# Refining a minibinder against a halobacterial TATA-box-binding protein

Target, TATA-box-binding protein from Halobacteria: MNNSSIVNVVGGGSIHRELNLPQVYQDFPDGDLEYEPEAFAALVIRYDSPKGTVMLYTSGKYSLAGARSIEQAYEVNTRFVESMEQMLGHEITDQEFEVRYLVGTADFGTELNLNTIIPILGVEQIEYEPEQFPGLFYRPPGRDWFSLLFGSGKVVFSGVKDEKELEQAYREVENKISQIL

Starting binder, a helical protein of 74 residues: MTKKEKKRKEIKKLIKEIEKYLKKYPGLKKVLPPEYKGLKIIEKALEKGKGGSNLSFVKIYHNLFKTIYNIASQ

The two are predicted to dock like this:
Amino acid sequence: MNNSSIVNVVGGGSIHRELNLPQVYQDFPDGDLEYEPEAFAALVIRYDSPKGTVMLYTSGKYSLAGARSIEQAYEVNTRFVESMEQMLGHEITDQEFEVRYLVGTADFGTELNLNTIIPILGVEQIEYEPEQFPGLFYRPPGRDWFSLLFGSGKVVFSGVKDEKELEQAYREVENKISQIL
Amino acid sequence: MTKKEKKRKEIKKLIKEIEKYLKKYPGLKKVLPPEYKGLKIIEKALEKGKGGSNLSFVKIYHNLFKTIYNIASQ
């Protein structure tokens, strides 16, 4: 996979307990905290090293976004959970966290004629309205991910679950359009 | 200016940039619908003089839109 980059990793989890967010805001021992419930229901906890942002709700459910790799997303989650345990004074043995999807970019390394690609990928799987957006939207059947192909040879993948699936999605599209590469 | 007011000012700037990208390429909405919905909620709070605690969230969206916009614009 050539010139790839992870743009955003999105995860979600729960610590399976209701929280007093104003109290968590006062007591939470890590990260940069922001809490304005009149504007946004979540307590926001920003981490810079590694990069990631946790959005924590009263239900104990949370989202994690902004990580640059799967490994870093889990590292941020570990810091978040450890800080929550420290604040609560006991282990949280029933917490759950998983990466839900990521957005990544790659490059086929050559210009693409997107009009030629449409019948190869299948007109029913494609949205391409170049007067509105220069990217060819491709949603393969049976996949949770989709892609945007650009005439430059750049491609965006969204909805893959990890770096392995990003590589697999790239190879799948590459193989389908290989005759014009 | 307070920390919150500085953050609200930066959020407004970033949302204006995202709106500029979307004006040029309306199809960008099709790629990122869940994140787009969150931005509208934040924008409404700013109109009421609220917000600022979600700057980190807005930066994540802005980086995503900017990245795709740059690819689209070559």
């Amino acid at each position: 996979m050539n010139n790839s980059s992870i743009v955003n990793v999105v995860g979600g989890g729960s610590i399976h307990r209701e929280l007093n967010l104003p109290q968590v805001y006062q007591d939470f021992p890590d990260g940069d905290l922001e809490y304005e419930p009149e504007a946004f229901a979540a307590l926001v906890i920003r981490y810079d090293s590694p990069k990631g942002t946790v959005m924590l709700y009263t239900s104990g459910k949370y989202s994690l976004a902004g990580a640059r790799s799967i490994e870093q997303a889990y590292e941020v989650n570990t810091r978040f959970v450890e800080s929550m345990e420290q604040m609560l004074g006991h282990e949280i043995t029933d917490q759950e966290f998983e990466v839900r999807y990521l957005v990544g970019t790659a490059d086929f390394g050559t210009e693409l004629n997107l009009n030629t690609i449409i019948p190869i990928l299948g007109v029913e799987q494609i949205e391409y309205e170049p007067e509105q957006f220069p990217g060819l939207f491709y949603r393969p059947p049976g996949r949770d991910w989709f892609s945007l192909l650009f005439g430059s040879g750049k491609v965006v993948f969204s909805g893959v679950k990890d770096e392995k699936e990003l590589e697999q999605a790239y190879r799948e599209v590459e193989n389908k359009i290989s005759q014009i590469l | 200016m307070t920390k919150k007011e500085k953050k609200r000012k930066e959020i407004k700037k970033l949302i204006k940039e995202i709106e500029k990208y979307l004006k040029k390429y309306p199809g960008l909405k099709k790629v990122l619908p869940p994140e787009y919905k969150g931005l509208k909620i934040i924008e409404k709070a700013l109109e009421k003089g609220k917000g600022g605690s979600n700057l980190s969230f807005v930066k994540i969206y802005h980086n995503l839109f900017k990245t795709i916009y740059n690819i689209a614009s070559q």

The site is a broad face of the target's β-strands and neighbouring loops. One side is largely hydrophobic, with Phe133, Pro134, Phe137, Leu148 and Phe150. The middle offers Val7, Met55, Ala65 and Val103, and the other side includes the charged Glu34, Glu36 and Arg46. The binder lays helix 4 across this face, while helix 2 sits against the phenylalanines.

All structures and binding outcomes here come from computer prediction, not from experiment. Each step mutates the running best and is compared with it.

## Step 1: Ser56Thr

Ser56, in binder helix 4, hydrogen bonds to the target's Arg46 and rests against both Arg46 and Thr53. Threonine keeps the hydroxyl and adds a methyl group.

Computed binding goes down, and the starting design remains the running best. The variant has no reliably predicted pose, so its contacts cannot be read. One possibility is that a side chain branching so close to the backbone fits poorly between the helix and the target.

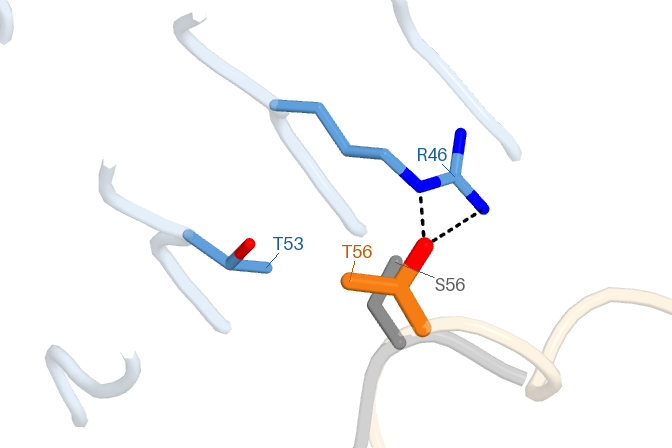
Binder mutation Ser56Thr beside Arg46 and Thr53, with the old side chain in gray, the new one in orange and target residues in blue. In every panel, a dashed line is a polar contact in that particular model; the description keeps to bonds found in a majority of the models.

## Step 2: Pro34Asn/Lys50Gly

The binder's Pro34, in helix 3, has no consistent contact with the target. Lys50, in the loop before helix 4, leans on the target's Glu38.

The pair is predicted to strengthen binding and is carried forward. Asn34 only grazes the target's Tyr101, and Gly50 lies lightly against target Glu36 and Ala39. The clearer changes are nearby: binder Ser53 now packs against and hydrogen bonds to target Glu36, and binder Ile41 reaches target Phe40. Glycine may let the loop settle closer, although this step cannot separate the two mutations.

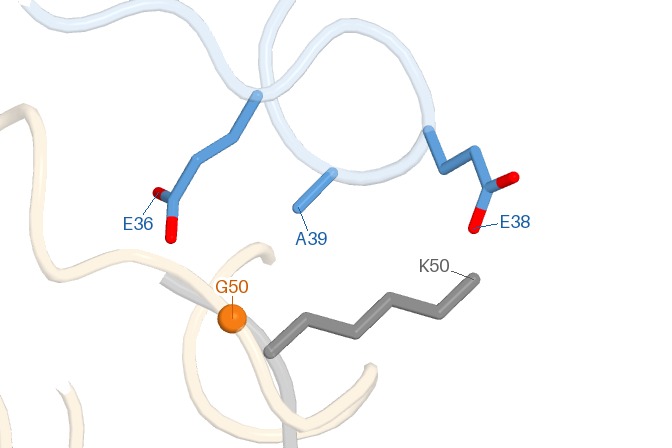
Binder mutation Lys50Gly with the target's Glu36, Glu38 and Ala39.

## Step 3: Val31Ala

Val31, in binder helix 2, sits against the target's Phe133, Phe137 and Leu148. Alanine trims it to a single methyl group.

Predicted affinity increases sharply, and this variant becomes the running best. Ala31 keeps only the contact with target Phe137, so additional packing at this position cannot explain the gain. More likely, valine is too bulky for the space and alanine lets the helix seat more comfortably.

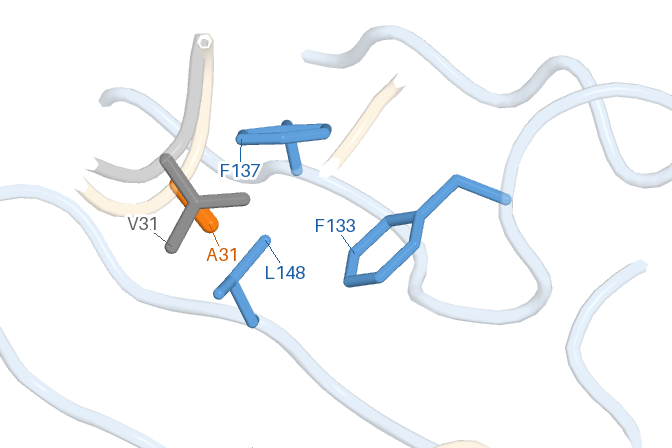
Binder mutation Val31Ala among the target's Phe133, Phe137 and Leu148.

## Step 4: Lys7His/Ala72Phe

The binder's Lys7, in helix 1, forms a salt bridge with the target's Glu34. Ala72, near the end of helix 4, packs against target Pro134 and Phe150.

The variant ranks much lower and is set aside. His7, probably uncharged, loses the salt bridge and hardly reaches Glu34. Phe72 adds a contact with target Phe133, but binder Ala31 loses its hold on target Phe137. The lost charge pair, a ring that displaces helix 2, or both could be responsible.

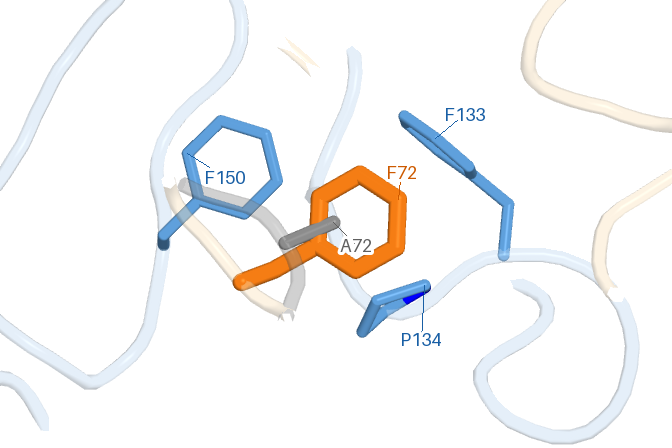
Binder mutation Ala72Phe with the target's Phe133, Pro134 and Phe150.

## Step 5: Pro26Ala/Leu28Phe

Both positions are in binder helix 2. Pro26 brushes the target's Gln132, and Leu28 rests on target Phe133.

Computed binding is essentially unchanged, so the running best stays. Phe28 also rests on Phe133, while binder Ala26 and Gly27 form backbone hydrogen bonds with Gln132. Binder Ala31 shifts from target Phe137 to Phe133, and binder Lys7 loses its packing on target Glu34. These gains and losses may cancel.

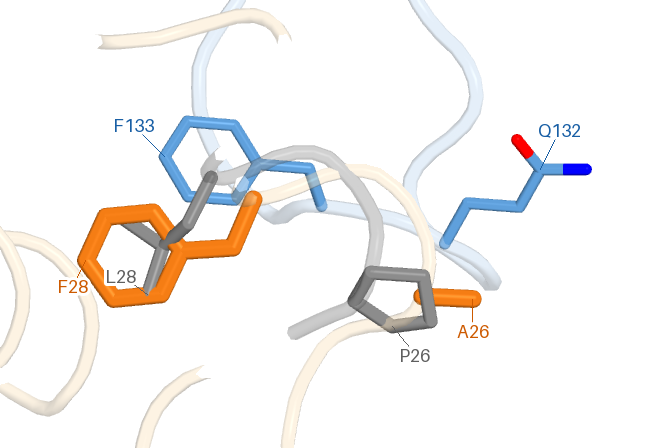
Binder mutations Leu28Phe and Pro26Ala beside the target's Gln132 and Phe133.

## Step 6: Asn34Pro

In the running best, binder Asn34 packs against the target's Tyr101. This mutation restores the original proline.

The ranking hardly moves, and Asn34 is retained. Pro34 makes only glancing contact with Tyr101, so close packing here seems dispensable. This points to Lys50Gly as the likelier source of the gain in step 2, with the caution that position 31 has changed since then.

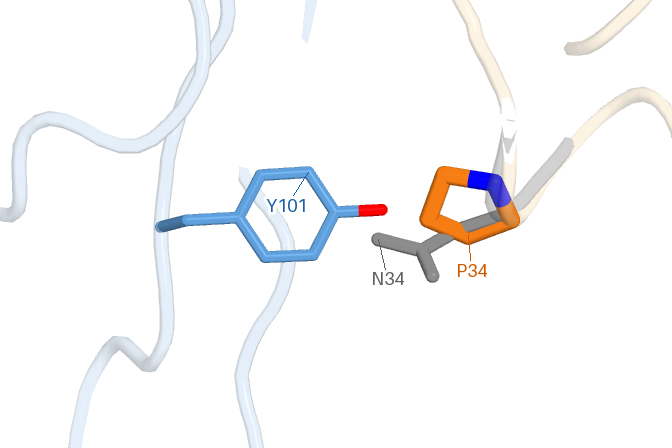
Binder mutation Asn34Pro next to the target's Tyr101.

## Step 7: Ala45Val/Gly52Ala

Ala45, in binder helix 3, touches the target's Ala39. Gly52, at the start of helix 4, hydrogen bonds through its backbone to target Glu36.

The predicted effect is positive, and both mutations join the running best. Val45 covers target Phe40 as well as Ala39, and Ala52 preserves the bond to Glu36. Farther away, binder Gly27 gains a backbone hydrogen bond with target Gln132. Valine plausibly adds hydrophobic burial and alanine may steady the helix, but their contributions are not separated.

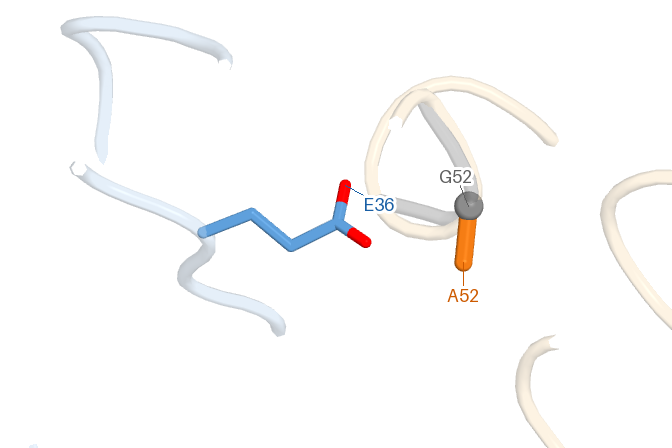
Binder mutation Gly52Ala beside the target's Glu36.

## Step 8: Leu28Ala/Ala31Val

In binder helix 2, Leu28 packs on the target's Phe133 and Ala31 on its Phe137. The mutations shrink the first side chain and enlarge the second.

Predicted affinity decreases steeply, and neither is kept. Ala28 scarcely reaches Phe133. Val31 contacts target Phe137 and Leu148 and makes a backbone hydrogen bond to target Ser158, but binder Pro26 and Gly27 lose their contacts with target Gln132. Step 3 already argues against valine at 31, and the loss of leucine may add to the cost.

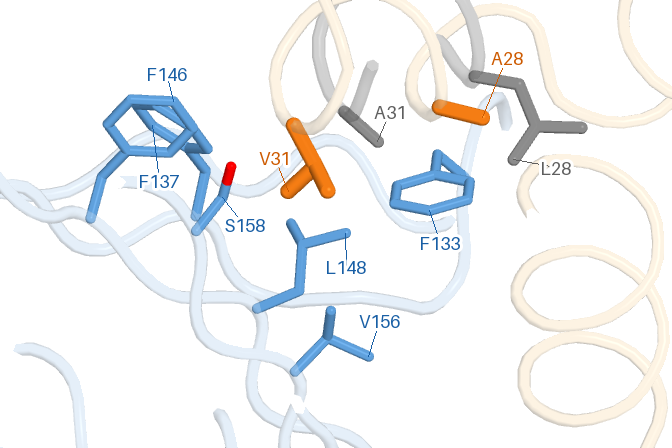
Binder mutations Ala31Val and Leu28Ala with the target's Phe133, Phe137, Phe146, Leu148, Val156 and Ser158.

## Step 9: Glu35Met

Glu35, in binder helix 3, hydrogen bonds to the target's Tyr101. Methionine is similar in length but nonpolar.

This mutation is predicted to weaken binding greatly, so Glu35 stays. Met35 loses the bond and merely skims target Asn8. Helix 4 is affected too, as binder Phe57 leaves target Thr53 and Ala65 and meets Phe40. The bond between carboxylate and tyrosine probably helps hold the binder in position.

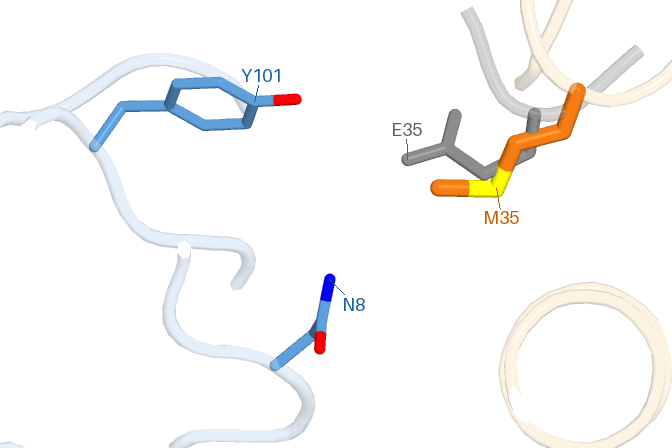
Binder mutation Glu35Met with the target's Asn8 and Tyr101.

## Step 10: Ile41Gln/Leu64Thr

The binder's Ile41, in helix 3, now only grazes the target's Phe40. Leu64, midway along helix 4, packs against target Val7, Asn8 and Val103.

The predicted effect is neutral, and the running best is unchanged. Gln41 has no lasting target contact and Thr64 keeps only Val7, while binder Lys30 comes to rest on target Glu127. The contacts do not clearly explain why losing the leucine's packing costs so little.

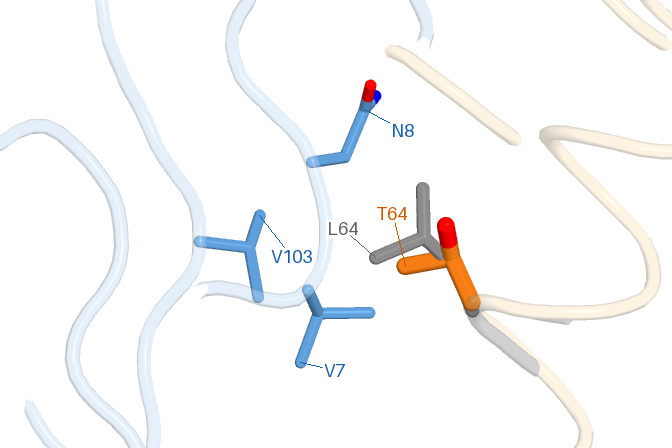
Binder mutation Leu64Thr over the target's Val7, Asn8 and Val103.

## Step 11: Leu28Val

The binder's Leu28 lies on the target's Phe133. Valine is also hydrophobic, but is shorter and branches nearer the backbone.

Computed binding goes down, so leucine is kept. Val28 still touches Phe133, yet binder Pro26 and Gly27 lose their contacts with target Gln132, as in step 8. Since the variant with phenylalanine held its rank, a longer side chain seems to be what keeps the start of helix 2 well placed.

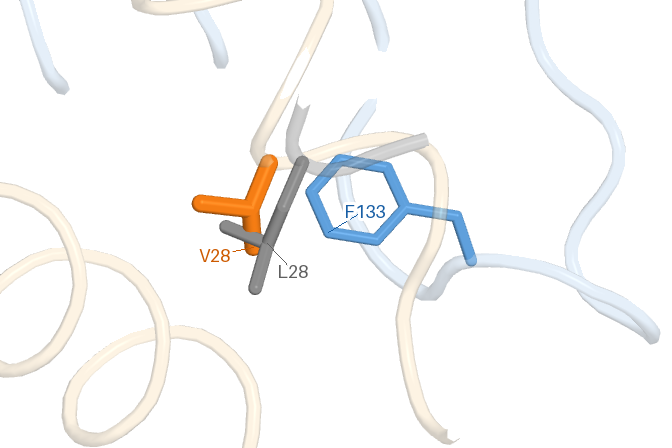
Binder mutation Leu28Val against the target's Phe133.

## Step 12: Asn54Val/Ser56Pro

Early in binder helix 4, Asn54 packs on the target's Phe40. Ser56 now rests on target Thr53, without its initial hydrogen bond to Arg46.

The variant ranks about level with the running best and is not adopted. Val54 keeps the Phe40 contact, and Pro56 touches both Arg46 and Thr53. The hydroxyl at 56 therefore seems unnecessary in this design. Proline may be tolerated because it is compact and close to the helix's start.

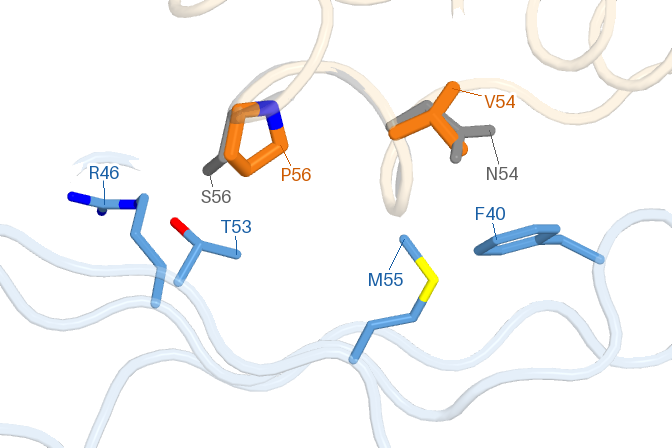
Binder mutations Ser56Pro and Asn54Val with the target's Phe40, Arg46, Thr53 and Met55.

## Step 13: Lys4Arg/Asn54Val

Lys4, in binder helix 1, makes only slight contact with the target's Glu36. Binder Asn54, which lies against target Phe40, again becomes valine.

Predicted affinity stays much the same, and the running best stands. Arg4 finds no stable partner, and Val54 again packs on Phe40. Together with step 12, this suggests that a more hydrophobic residue at 54 offers little over asparagine.

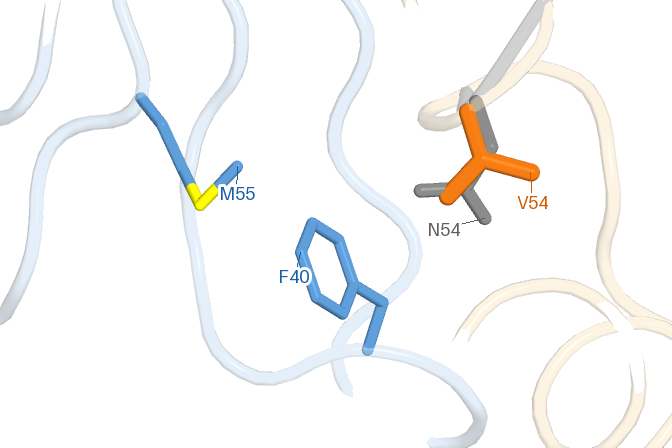
Binder mutation Asn54Val near the target's Phe40 and Met55.

## Step 14: Glu19Asn

Glu19, in binder helix 1, has no regular contact with the target. Asparagine removes its negative charge.

Computed binding shows no real change, so Glu19 remains. Asn19 also stays clear of the target, which probably explains why the charge matters so little.

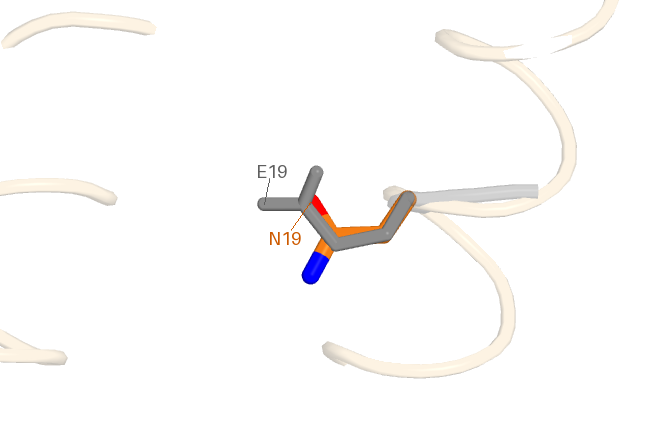
Binder mutation Glu19Asn, with no target residue near enough to be drawn.

## Step 15: Ala31Gln

The binder's Ala31 packs against the target's Phe137. Glutamine brings a longer side chain with a polar tip.

The predicted effect is strongly negative, and Ala31 is kept. No dependable pose emerges for this variant. A spot that appears tight even for valine is unlikely to hold glutamine, whose amide would also find few hydrogen-bond partners among hydrophobic residues.

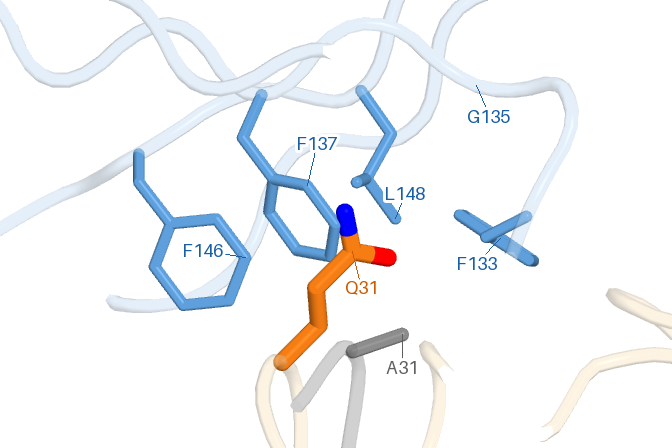
Binder mutation Ala31Gln, overlaid on the earlier design's pose, with the target's Phe133, Gly135, Phe137, Phe146 and Leu148.

## Step 16: Ser53Tyr/Ala72Leu

Near the start of binder helix 4, Ser53 packs against the target's Glu34 and Glu36, and hydrogen bonds to Glu36 through both backbone and side chain. At the far end, Ala72 sits on target Pro134 and Phe150.

The variant ranks far lower and is dropped. Its pose is too uncertain for contacts to be assigned. Tyrosine probably cannot reproduce serine's close bond, and leucine may crowd position 72, as phenylalanine may have done in step 4. Either mutation could account for the loss.

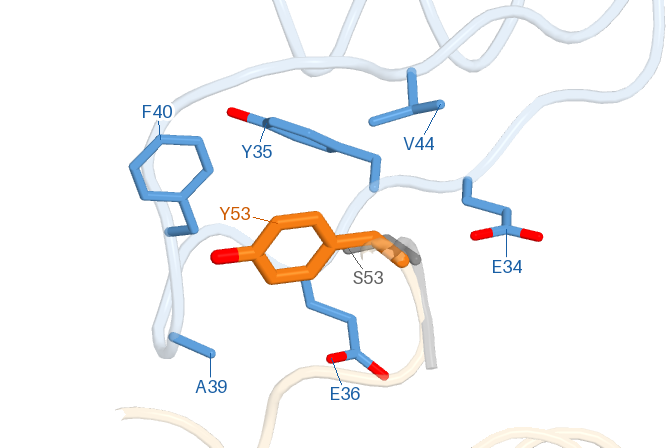
Binder mutation Ser53Tyr with the target's Glu34, Tyr35, Glu36, Ala39, Phe40 and Val44.

## The final design

The best design overall comes from step 7 and carries Val31Ala/Pro34Asn/Ala45Val/Lys50Gly/Gly52Ala. Its predicted binding is far stronger than that of the starting design, and its interface is modelled with confidence.

Final binder: MTKKEKKRKEIKKLIKEIEKYLKKYPGLKKALPNEYKGLKIIEKVLEKGGGASNLSFVKIYHNLFKTIYNIASQ

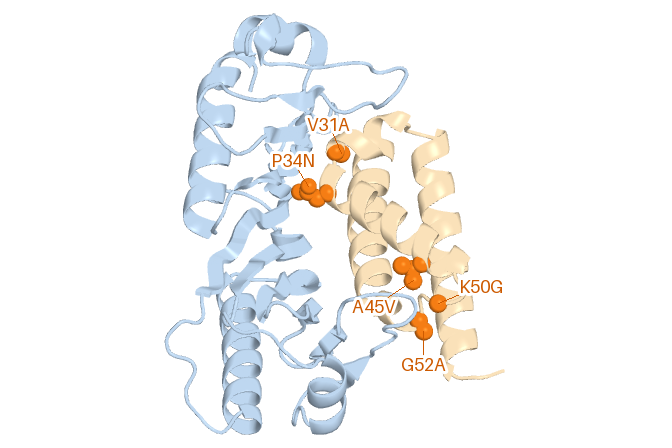
The whole final complex, with the target in pale blue, the binder in pale orange and side chains that differ from the start as orange spheres.

## What this target wants from a binder

On the target's aromatic side, the predictions favor careful sizing. Binder position 31 does best with alanine against target Phe137, while valine and glutamine are costly. Position 28 prefers leucine, or perhaps phenylalanine, on target Phe133, with the Gly27 backbone bonded to target Gln132. Alanine is the safer choice at 72, although larger residues were tried only alongside other mutations.

Across the middle, binder Phe57, Ile60, Leu64, Ile68 and Ile71 form the hydrophobic face of helix 4. Only Leu64 was varied, and it appears tolerant. Position 56 accepts serine or proline, whereas threonine ranks lower.

Among polar contacts, the predictions most clearly favor binder Glu35 bonded to target Tyr101. On evidence from paired mutations, they also favor binder Lys7 against target Glu34, a compact Gly50, Ala52 and Ser53 near target Glu36, and Val45 over target Ala39 and Phe40. Binder positions 4, 19, 34, 41 and 54 seem permissive. The changes to avoid are added bulk where the helices already sit close to the target, a shorter side chain at 28, and a nonpolar replacement for Glu35.